# Reading an antibody interface on a Lachnospiraceae protein

A tryptophan, the only one in the target sequence, sits on a strand at a site that also takes in loops and acid-rich helices. The target is a large polyvalent protein-associated domain-containing protein from Lachnospiraceae, or possibly one domain of it.

Target sequence: MKKLKLSLEYQCYPIWSYDEDGSLIDNDLPEELRNDEELDNLLLDIQETFDGLYIDTPSEFTSNDFSSDDEKEAFQSKIDKALNLLIDRYGSEYEIESKYLKNSR

Starting antibody Fv: VH: EVQLVQSGAEVKKPGSSVKVSCKASGYRFKKYSLHWVRQAPGQGLEWIGEIRPHRGRANYNQKFKDRATLTVDKSTSTAYMELSSLRSEDTAVYYCARLPYFGGRIIGLDIWGQGTLVTVSS VL: DIQMTQSPSSVSASVGDRVTITCKASQGTSGYVAWYQQKPGKSPKLLIYADNNLGSGVPSRFSDSGSGTDFTLTISSLQPEDFATYFCQQTFRFPETFGGGTKVEIK

Predicted starting complex, target first:
Amino acid sequence: MKKLKLSLEYQCYPIWSYDEDGSLIDNDLPEELRNDEELDNLLLDIQETFDGLYIDTPSEFTSNDFSSDDEKEAFQSKIDKALNLLIDRYGSEYEIESKYLKNSR
Amino acid sequence: EVQLVQSGAEVKKPGSSVKVSCKASGYRFKKYSLHWVRQAPGQGLEWIGEIRPHRGRANYNQKFKDRATLTVDKSTSTAYMELSSLRSEDTAVYYCARLPYFGGRIIGLDIWGQGTLVTVSS
Amino acid sequence: DIQMTQSPSSVSASVGDRVTITCKASQGTSGYVAWYQQKPGKSPKLLIYADNNLGSGVPSRFSDSGSGTDFTLTISSLQPEDFATYFCQQTFRFPETFGGGTKVEIK
Repeated sequence: MKKLKLSLEYQCYPIWSYDEDGSLIDNDLPEELRNDEELDNLLLDIQETFDGLYIDTPSEFTSNDFSSDDEKEAFQSKIDKALNLLIDRYGSEYEIESKYLKNSR
Repeated sequence: EVQLVQSGAEVKKPGSSVKVSCKASGYRFKKYSLHWVRQAPGQGLEWIGEIRPHRGRANYNQKFKDRATLTVDKSTSTAYMELSSLRSEDTAVYYCARLPYFGGRIIGLDIWGQGTLVTVSS
Repeated sequence: DIQMTQSPSSVSASVGDRVTITCKASQGTSGYVAWYQQKPGKSPKLLIYADNNLGSGVPSRFSDSGSGTDFTLTISSLQPEDFATYFCQQTFRFPETFGGGTKVEIK
């Protein structure tokens, strides 16, 4: 079974796709899922929010935490929503894995 | 096939503005940032800035921040670079280029437009 | 800004020669350095990025090496199609910056 992994890294799309042999295919949705605009836009929103935690200037490269618990919870809700869409729509065709859990800080 | 096709050459007077377009095809426009780089005649390459198409968020080289504006039209997969208050030293070939990532690694500008010559002369 | 200082500015070489181009960053780049080839009247073409990864269709005679602030592009046996100008670029910090270029000419 092919695998979709939701995992956040700076300047990366949140989905990593793998073939049946466990080899990485792409840092993107599989081609057949790319017309799911609700899912794709939510994943791009997640990426931009996550990347926004980083300071990337000529003099500094650091990451920050969210400025409030409310912002952190809103971000986790986006991740949960994306994960639920993946499972509900594609869980019969793909193994869905998540590496992002920030509820403990 | 992946392509970036730019608008044609422009001749401008000092103090005016220019808007260069860059139409993307063959890849997911929303996924990758588009970068703008210029090259004055006989000179090296100078980064102007980048734009992320999803929300239109741009980052600028401080040198250009007050004069450059990067925008996108997602419906046409087209990026735009506008440079205002043109001076003779802005005479250059202007390129758009795509920056892909893979595995947390920035690859580099892998696909370039053909370039747009902007000549600023009185 | 990270300054990229590229040397030499030009080199005269013959087909079959080994050509070495260096690029020095004013501070660490964490290995985010790419190399480009540009022929007259053409846009740049990506040759190599981080840790000796070749761009699409780039022959294996091109390699890079380096760490910290010092980076080297090597052409192991120069071919006629390799006469061009070469640029390094750091992509570690905004603004992205390029070296001044090295023109490789026929001797």

All structures and outcomes here are predictions from a structural model, plausible but never checked by measurement. Binder residues are marked HC (heavy chain) or LC (light chain), and unmarked residues belong to the target. Numbering runs sequentially along each chain.

## HC Lys31Ile

In CDR-H1, HC Lys31 rests against Tyr13, forms a salt bridge with Asp28 and hydrogen-bonds to the Asn27 backbone. What happens when it becomes isoleucine?

The candidate is inferior by the score, so the starting antibody remains the working design. No reliable pose emerges, but isoleucine has neither a charge nor a side-chain hydrogen-bond donor, which probably explains the loss.

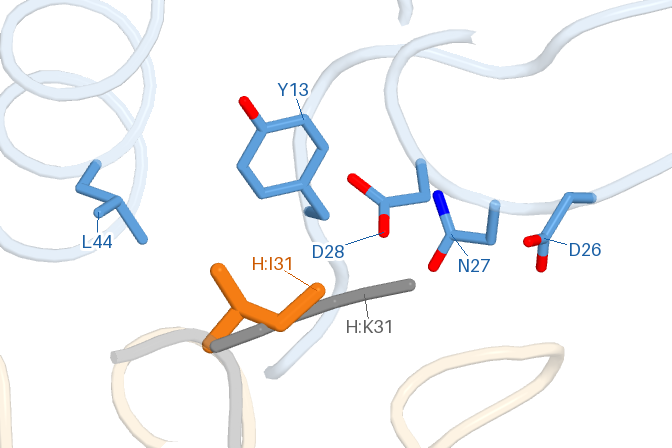
HC Lys31Ile near Tyr13, Asn27 and Asp28, with the old side chain gray, the new one orange and target residues blue. Each close-up shows one of several predicted models, with close polar atoms joined by dashes; the discussion ignores those that don't recur across predictions.

## HC His54Phe

HC His54, in CDR-H2, lies against the helical residues Asn41, Leu44, Asp45 and Glu48, and hydrogen-bonds to Asp45. How does phenylalanine compare?

It is superior by the score and enters the working design. The ring covers Asn41, Leu44 and Asp45 without the hydrogen bond. Glu48 switches its salt bridge from HC Arg55 to HC Arg52, and LC Arg93 loses a bond to the Thr57 backbone. A nonpolar ring may better suit the surface around Leu44.

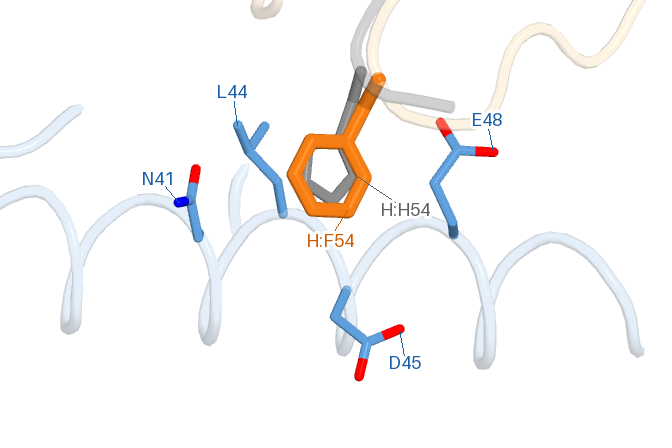
HC His54Phe beside Asn41, Leu44, Asp45 and Glu48.

## HC Arg28Gln and HC Gly104Ile

HC Arg28 in CDR-H1 forms salt bridges with Asp28 and Asp40, close to the like-charged Arg34, while HC Gly104 in CDR-H3 grazes Cys12 and Trp16. What do glutamine and isoleucine do here?

The pair is far inferior by the score and is dropped. The antibody cannot be placed with confidence. Lost charge pairing or crowding of the loop could be responsible.

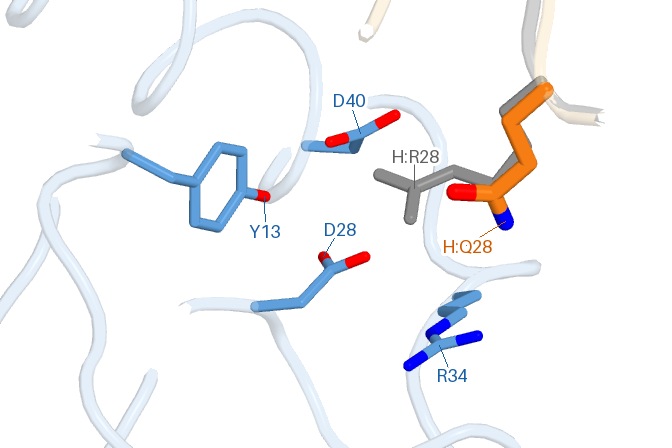
HC Arg28Gln, laid onto the earlier design's pose, near Asp28, Arg34 and Asp40.

## HC Phe54Met

HC Phe54 covers Asn41, Leu44 and Asp45. How does flexible, nonpolar methionine fare in its place?

By the score it is inferior, and phenylalanine stays. Methionine touches the same residues plus Glu48, to which its backbone hydrogen-bonds. LC Arg93 regains its Thr57 bond, but HC Arg52 loses its Glu48 salt bridge. A rigid, flat ring may fit this helix better than a mobile chain.

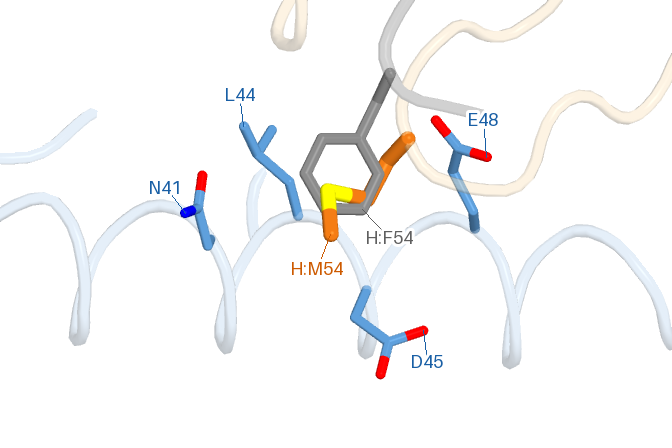
HC Phe54Met against Asn41, Leu44, Asp45 and Glu48.

## HC Gly104Gln

HC Gly104 only brushes Cys12 and Trp16. What comes of giving it a glutamine side chain?

The score is essentially unchanged, and the working design keeps glycine. Glutamine finds no lasting partner on the target, so it seems to be tolerated without contributing.

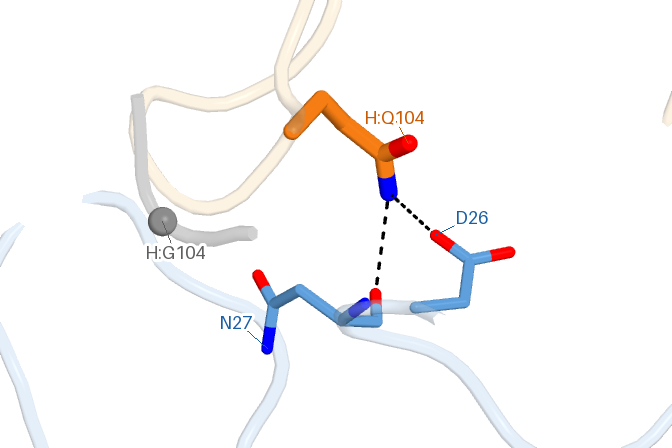
HC Gly104Gln near Asp26 and Asn27, with the old binder laid onto the new pose.

## LC Arg93Tyr

In CDR-L3, LC Arg93 leans on Thr57 and Phe61. What follows when tyrosine replaces it?

The two designs are about level by the score, so arginine remains. Tyrosine lies against Thr57 and Pro58, suggesting that a large side chain can serve here without a positive charge.

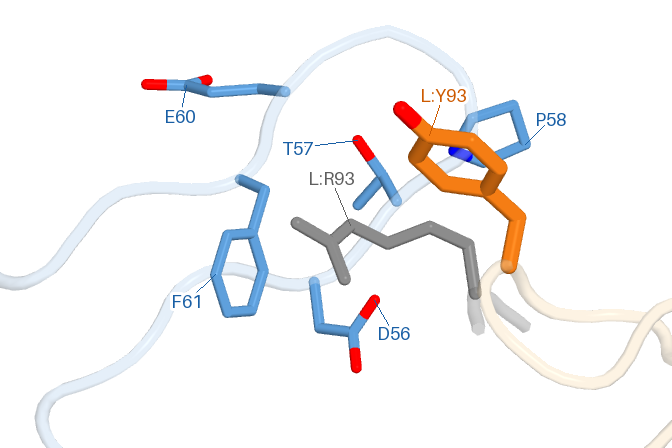
LC Arg93Tyr beside Thr57, Pro58 and Phe61.

## HC Arg52Glu

HC Arg52 in CDR-H2 makes salt bridges with Glu48 and Asp51. What is the effect of glutamate?

This candidate is far inferior by the score and is set aside. It has no dependable pose. The reversal puts an acid opposite the target's acids, probably turning attraction into repulsion.

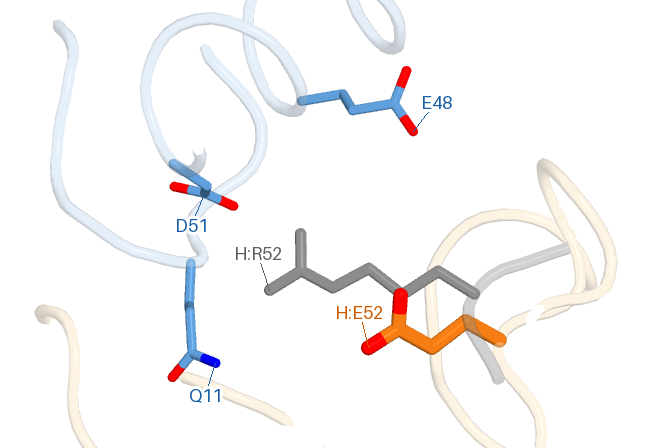
HC Arg52Glu with Gln11, Glu48 and Asp51.

## HC Arg55Ser

HC Arg55 in CDR-H2 pairs with Asp45, hydrogen-bonds to its backbone and to Thr49, and touches Glu48, with Lys78 nearby. How does serine do?

Serine is superior by the score and is carried forward. It hydrogen-bonds to Glu48. Relief of repulsion from Lys78 may outweigh the lost salt bridge, since even an acidic surface can have a positive edge.

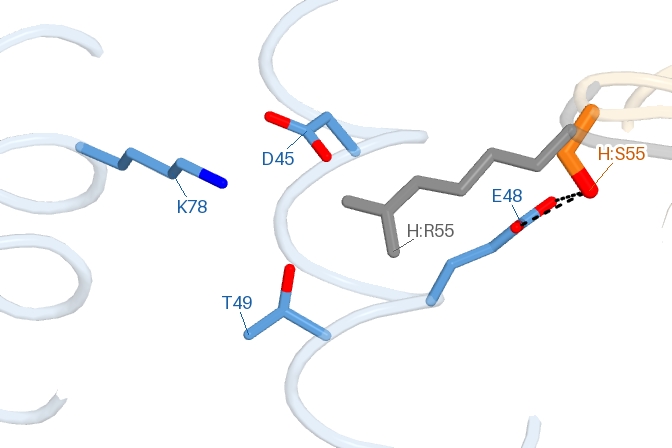
HC Arg55Ser among Asp45, Glu48, Thr49 and Lys78.

## HC Ser33Ala and LC Phe92Trp

Neither HC Ser33 in CDR-H1 nor LC Phe92 in CDR-L3 steadily touches the target. What happens with alanine and tryptophan, respectively?

The result is far superior by the score, and both substitutions join the working design. HC Ala33 makes no regular contact, and LC Trp92 merely skims Asp56. In CDR-H3, however, HC Phe102 now meets Trp16 and Asn27, and HC Gly104 gains a backbone-to-backbone hydrogen bond with Gln11. The benefit may come indirectly through loop positioning, and neither substitution can be credited alone.

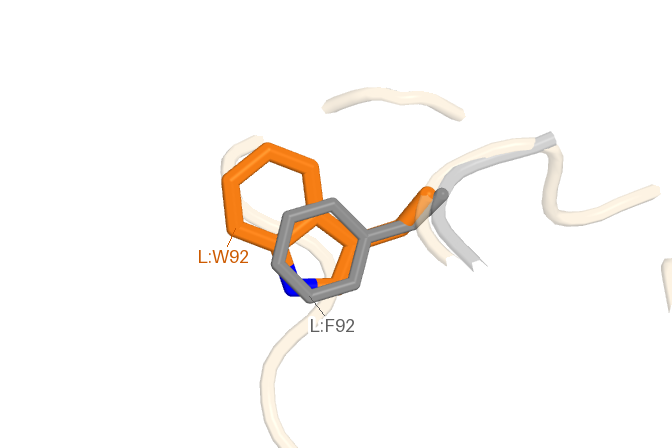
LC Phe92Trp, with the old binder laid onto the new pose and no target residue close enough to draw.

## HC Lys31Leu and HC Arg57His

HC Lys31 engages Tyr13, Asn27 and Asp28, and HC Arg57 in CDR-H2 forms a salt bridge with Glu48. How do leucine and histidine compare?

By the score they are far inferior, and neither is kept. Leucine touches Tyr13, Asp28 and Leu44 without lysine's polar bonds, while histidine has no steady partner. HC Gly104 also loses its Gln11 bond. Removing positive charges opposite acids is a likely cause, though each substitution's share is unknown.

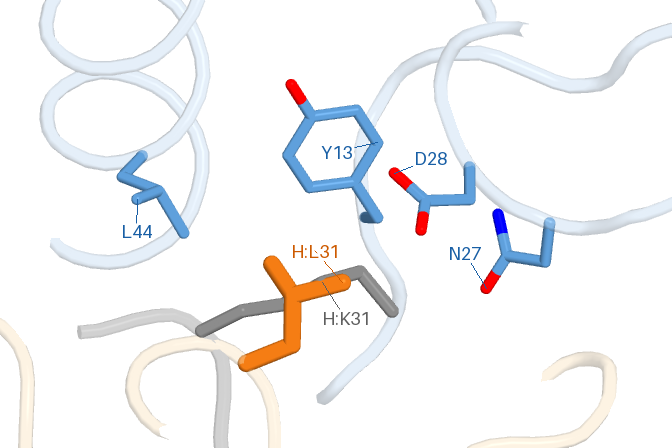
HC Lys31Leu near Tyr13, Asn27, Asp28 and Leu44.

## HC Phe102His and LC Arg93Met

HC Phe102 contacts Trp16 and Asn27 and shares a backbone hydrogen bond with Gln11. LC Arg93 now stretches along Asp56, Thr57, Pro58 and Phe61. What do histidine and methionine bring?

They give a candidate far inferior by the score, which is discarded. The pose shifts, leaving histidine with only Asn27 and methionine with only Phe61, and HC Gly104 and HC Arg105 lose their Gln11 bonds. Reduced packing at either position could be the cause.

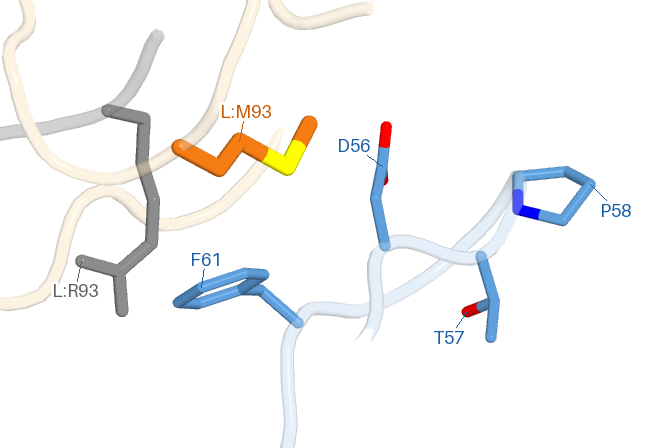
LC Arg93Met alongside Asp56, Thr57, Pro58 and Phe61.

## HC Phe54Leu and LC Arg93Val

HC Phe54 sits on Asn41, Leu44 and Asp45, and LC Arg93 on Asp56, Thr57, Pro58 and Phe61. What if they become leucine and valine?

Far inferior by the score, this pair is not adopted. The pose is too uncertain for contacts to explain the result. Both replacements are smaller and branched, and either may cover its patch poorly.

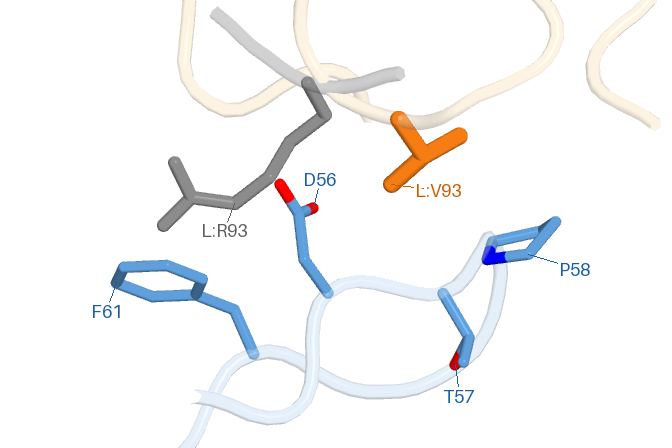
LC Arg93Val near Asp56, Thr57, Pro58 and Phe61.

## LC Arg93Ala

LC Arg93 spans Asp56 through Pro58 and reaches Phe61. How does alanine fare as the sole substitution?

It proves far inferior by the score, so arginine is retained. Alanine has no stable contact and the antibody shifts. HC Arg52 loses its Glu48 salt bridge, and HC Phe102 leaves Trp16 and Asn27. A large residue here appears to steady the heavy chain's contacts too.

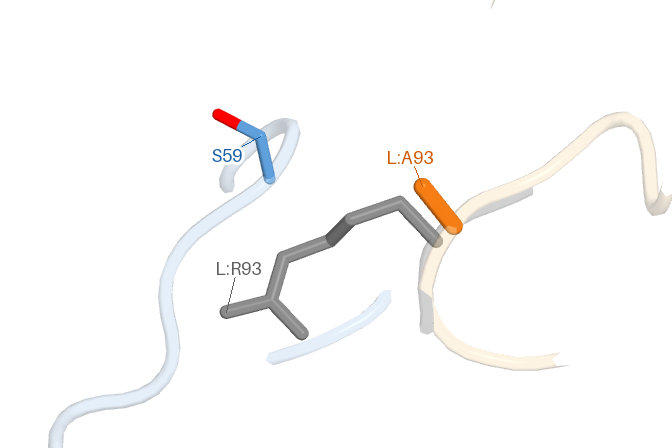
LC Arg93Ala near Ser59, with the old binder laid onto the new pose.

## HC Arg28Trp

HC Arg28 pairs with Asp28 and Asp40 while lying against Arg34. What does tryptophan do there?

The candidate is far inferior by the score and goes no further. No trustworthy pose is found. Together with the earlier glutamine candidate, this suggests that the salt bridges outweigh any repulsion from Arg34.

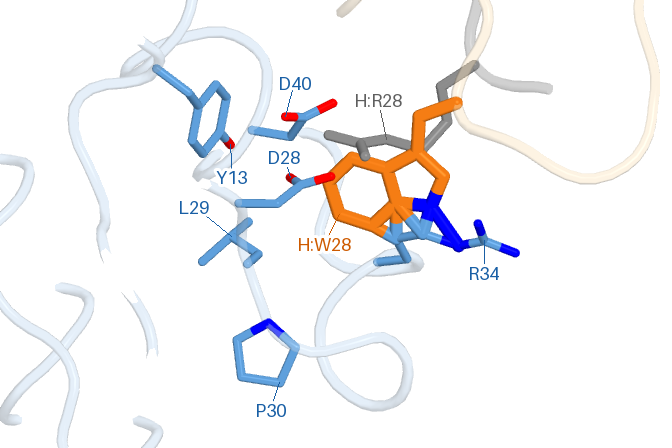
HC Arg28Trp among Tyr13, Asp28, Arg34 and Asp40.

## HC Phe54Asn

The HC Phe54 ring rests on Asn41, Leu44 and Asp45. How does small, polar asparagine compare?

Asparagine is far inferior by the score and is rejected. It touches only Leu44, and the pose moves. HC Tyr101 gains contact with Cys12 and HC Ile106 with Gln11, but HC Phe102 loses its packing and HC Arg52 its Glu48 salt bridge. The histidine, methionine and asparagine results all fit a preference for a broad, nonpolar ring.

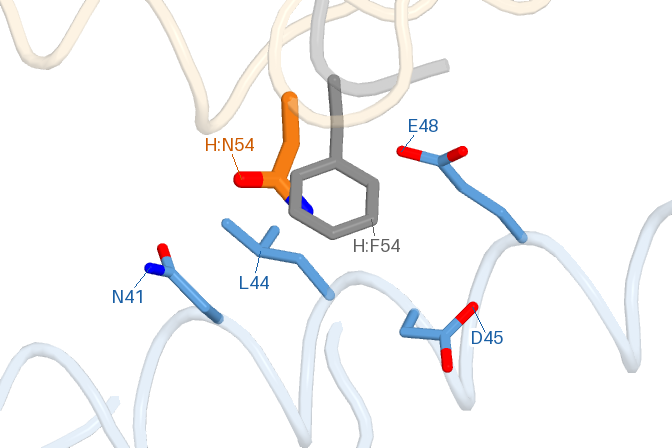
HC Phe54Asn beside Asn41, Leu44, Asp45 and Glu48.

## HC Arg105Gln and LC Phe94Arg

HC Arg105 in CDR-H3 hydrogen-bonds to Gln11 and forms a salt bridge with Asp56. LC Phe94 in CDR-L3 lies against Asp56 and bonds to it through its own backbone. What follows from glutamine and arginine, respectively?

By the score the combination is far inferior, and the working design stands. LC Arg94 makes a salt bridge with Asp56, but HC Gln105 holds no contact. HC Phe102 trades Trp16 and Asn27 for Asp26, and HC Gly104 loses its Gln11 bond. Supplying the charge from another loop apparently fails to preserve the CDR-H3 arrangement, though either substitution could be at fault.

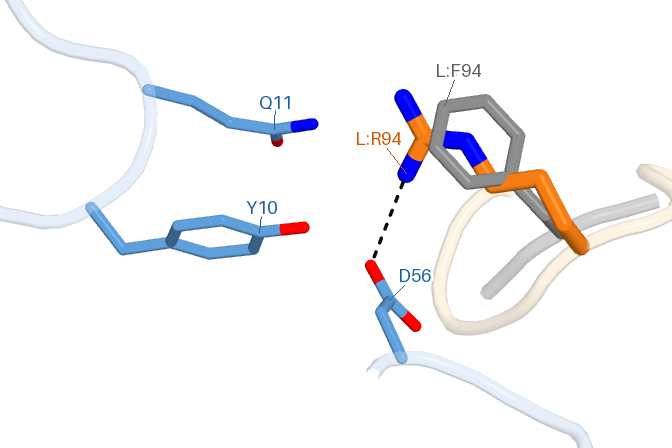
LC Phe94Arg with Tyr10, Gln11 and Asp56.

## LC Thr29Ile and LC Phe94Lys

LC Thr29 in CDR-L1 has no regular target contact, while LC Phe94 adjoins Asp56. How do isoleucine and lysine perform?

They are far inferior by the score and are left out. Isoleucine finds no partner, and lysine touches Asp56 and hydrogen-bonds to Gln11. HC Phe102 again leaves Trp16 and Asn27, and the HC Gly104 bond to Gln11 breaks. The repeated pattern suggests that replacing LC Phe94 with a basic residue disturbs CDR-H3, although no candidate isolates that change.

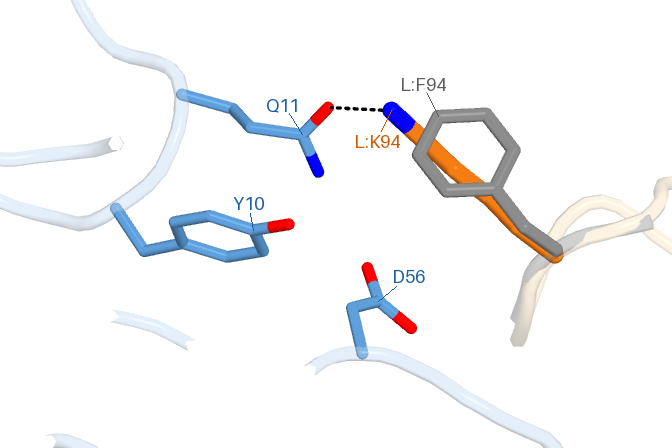
LC Phe94Lys near Tyr10, Gln11 and Asp56.

## LC Arg93Ser

LC Arg93 runs across Asp56, Thr57, Pro58 and Phe61. What is the effect of serine?

This substitution is far inferior by the score, and arginine stays. Serine reaches only Pro58. LC Trp92 picks up Phe61, but the same heavy-chain contacts vanish as with alanine. Given tyrosine's even result in an earlier working design, lost size is a likelier cause than lost charge.

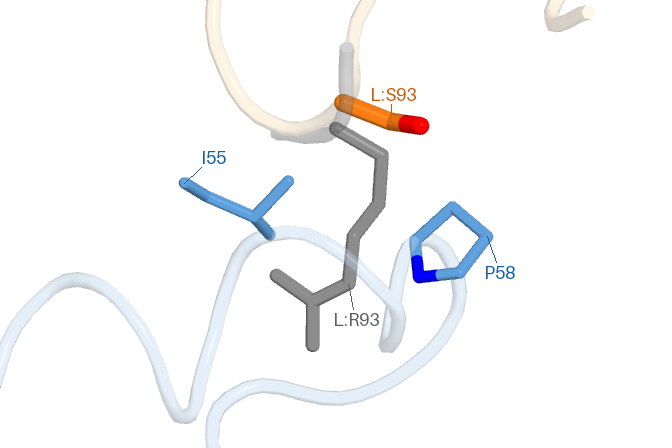
LC Arg93Ser near Ile55 and Pro58, with the old binder laid onto the new pose.

## The resulting design and the target's preferences

The best design overall carries HC Ser33Ala, HC His54Phe, HC Arg55Ser and LC Phe92Trp. It is far superior to the start by the score, and its interface is predicted with confidence.

Final sequence: VH: EVQLVQSGAEVKKPGSSVKVSCKASGYRFKKYALHWVRQAPGQGLEWIGEIRPFSGRANYNQKFKDRATLTVDKSTSTAYMELSSLRSEDTAVYYCARLPYFGGRIIGLDIWGQGTLVTVSS VL: DIQMTQSPSSVSASVGDRVTITCKASQGTSGYVAWYQQKPGKSPKLLIYADNNLGSGVPSRFSDSGSGTDFTLTISSLQPEDFATYFCQQTWRFPETFGGGTKVEIK

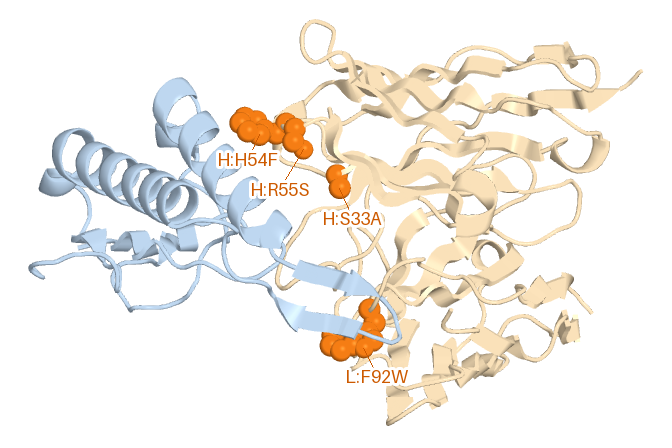
The whole final complex, with the target pale blue, the binder pale orange and side chains that differ from the start as orange spheres.

The predictions favor positive side chains placed opposite particular acids: HC Arg28 at Asp28 and Asp40, HC Lys31 at Asp28, and HC Arg52 at Glu48 and Asp51. HC Arg57 at Glu48 and HC Arg105 at Asp56 fit this pattern, though they are changed only in pairs. At HC 55, near Lys78, small, neutral serine is preferred to arginine.

For packing, the predictions favor a nonpolar aromatic ring at HC 54 over Leu44 and a large side chain at LC 93 along Thr57 and Pro58. Paired substitutions also support HC Ala33 together with LC Trp92, and keeping HC Phe102 against Trp16 and LC Phe94 against Asp56.

On this computed evidence, the changes to avoid are neutralizing or reversing the favored charges, shrinking LC 93, giving up the ring at HC 54, and pulling CDR-H3 away from Gln11, Trp16 and Asn27.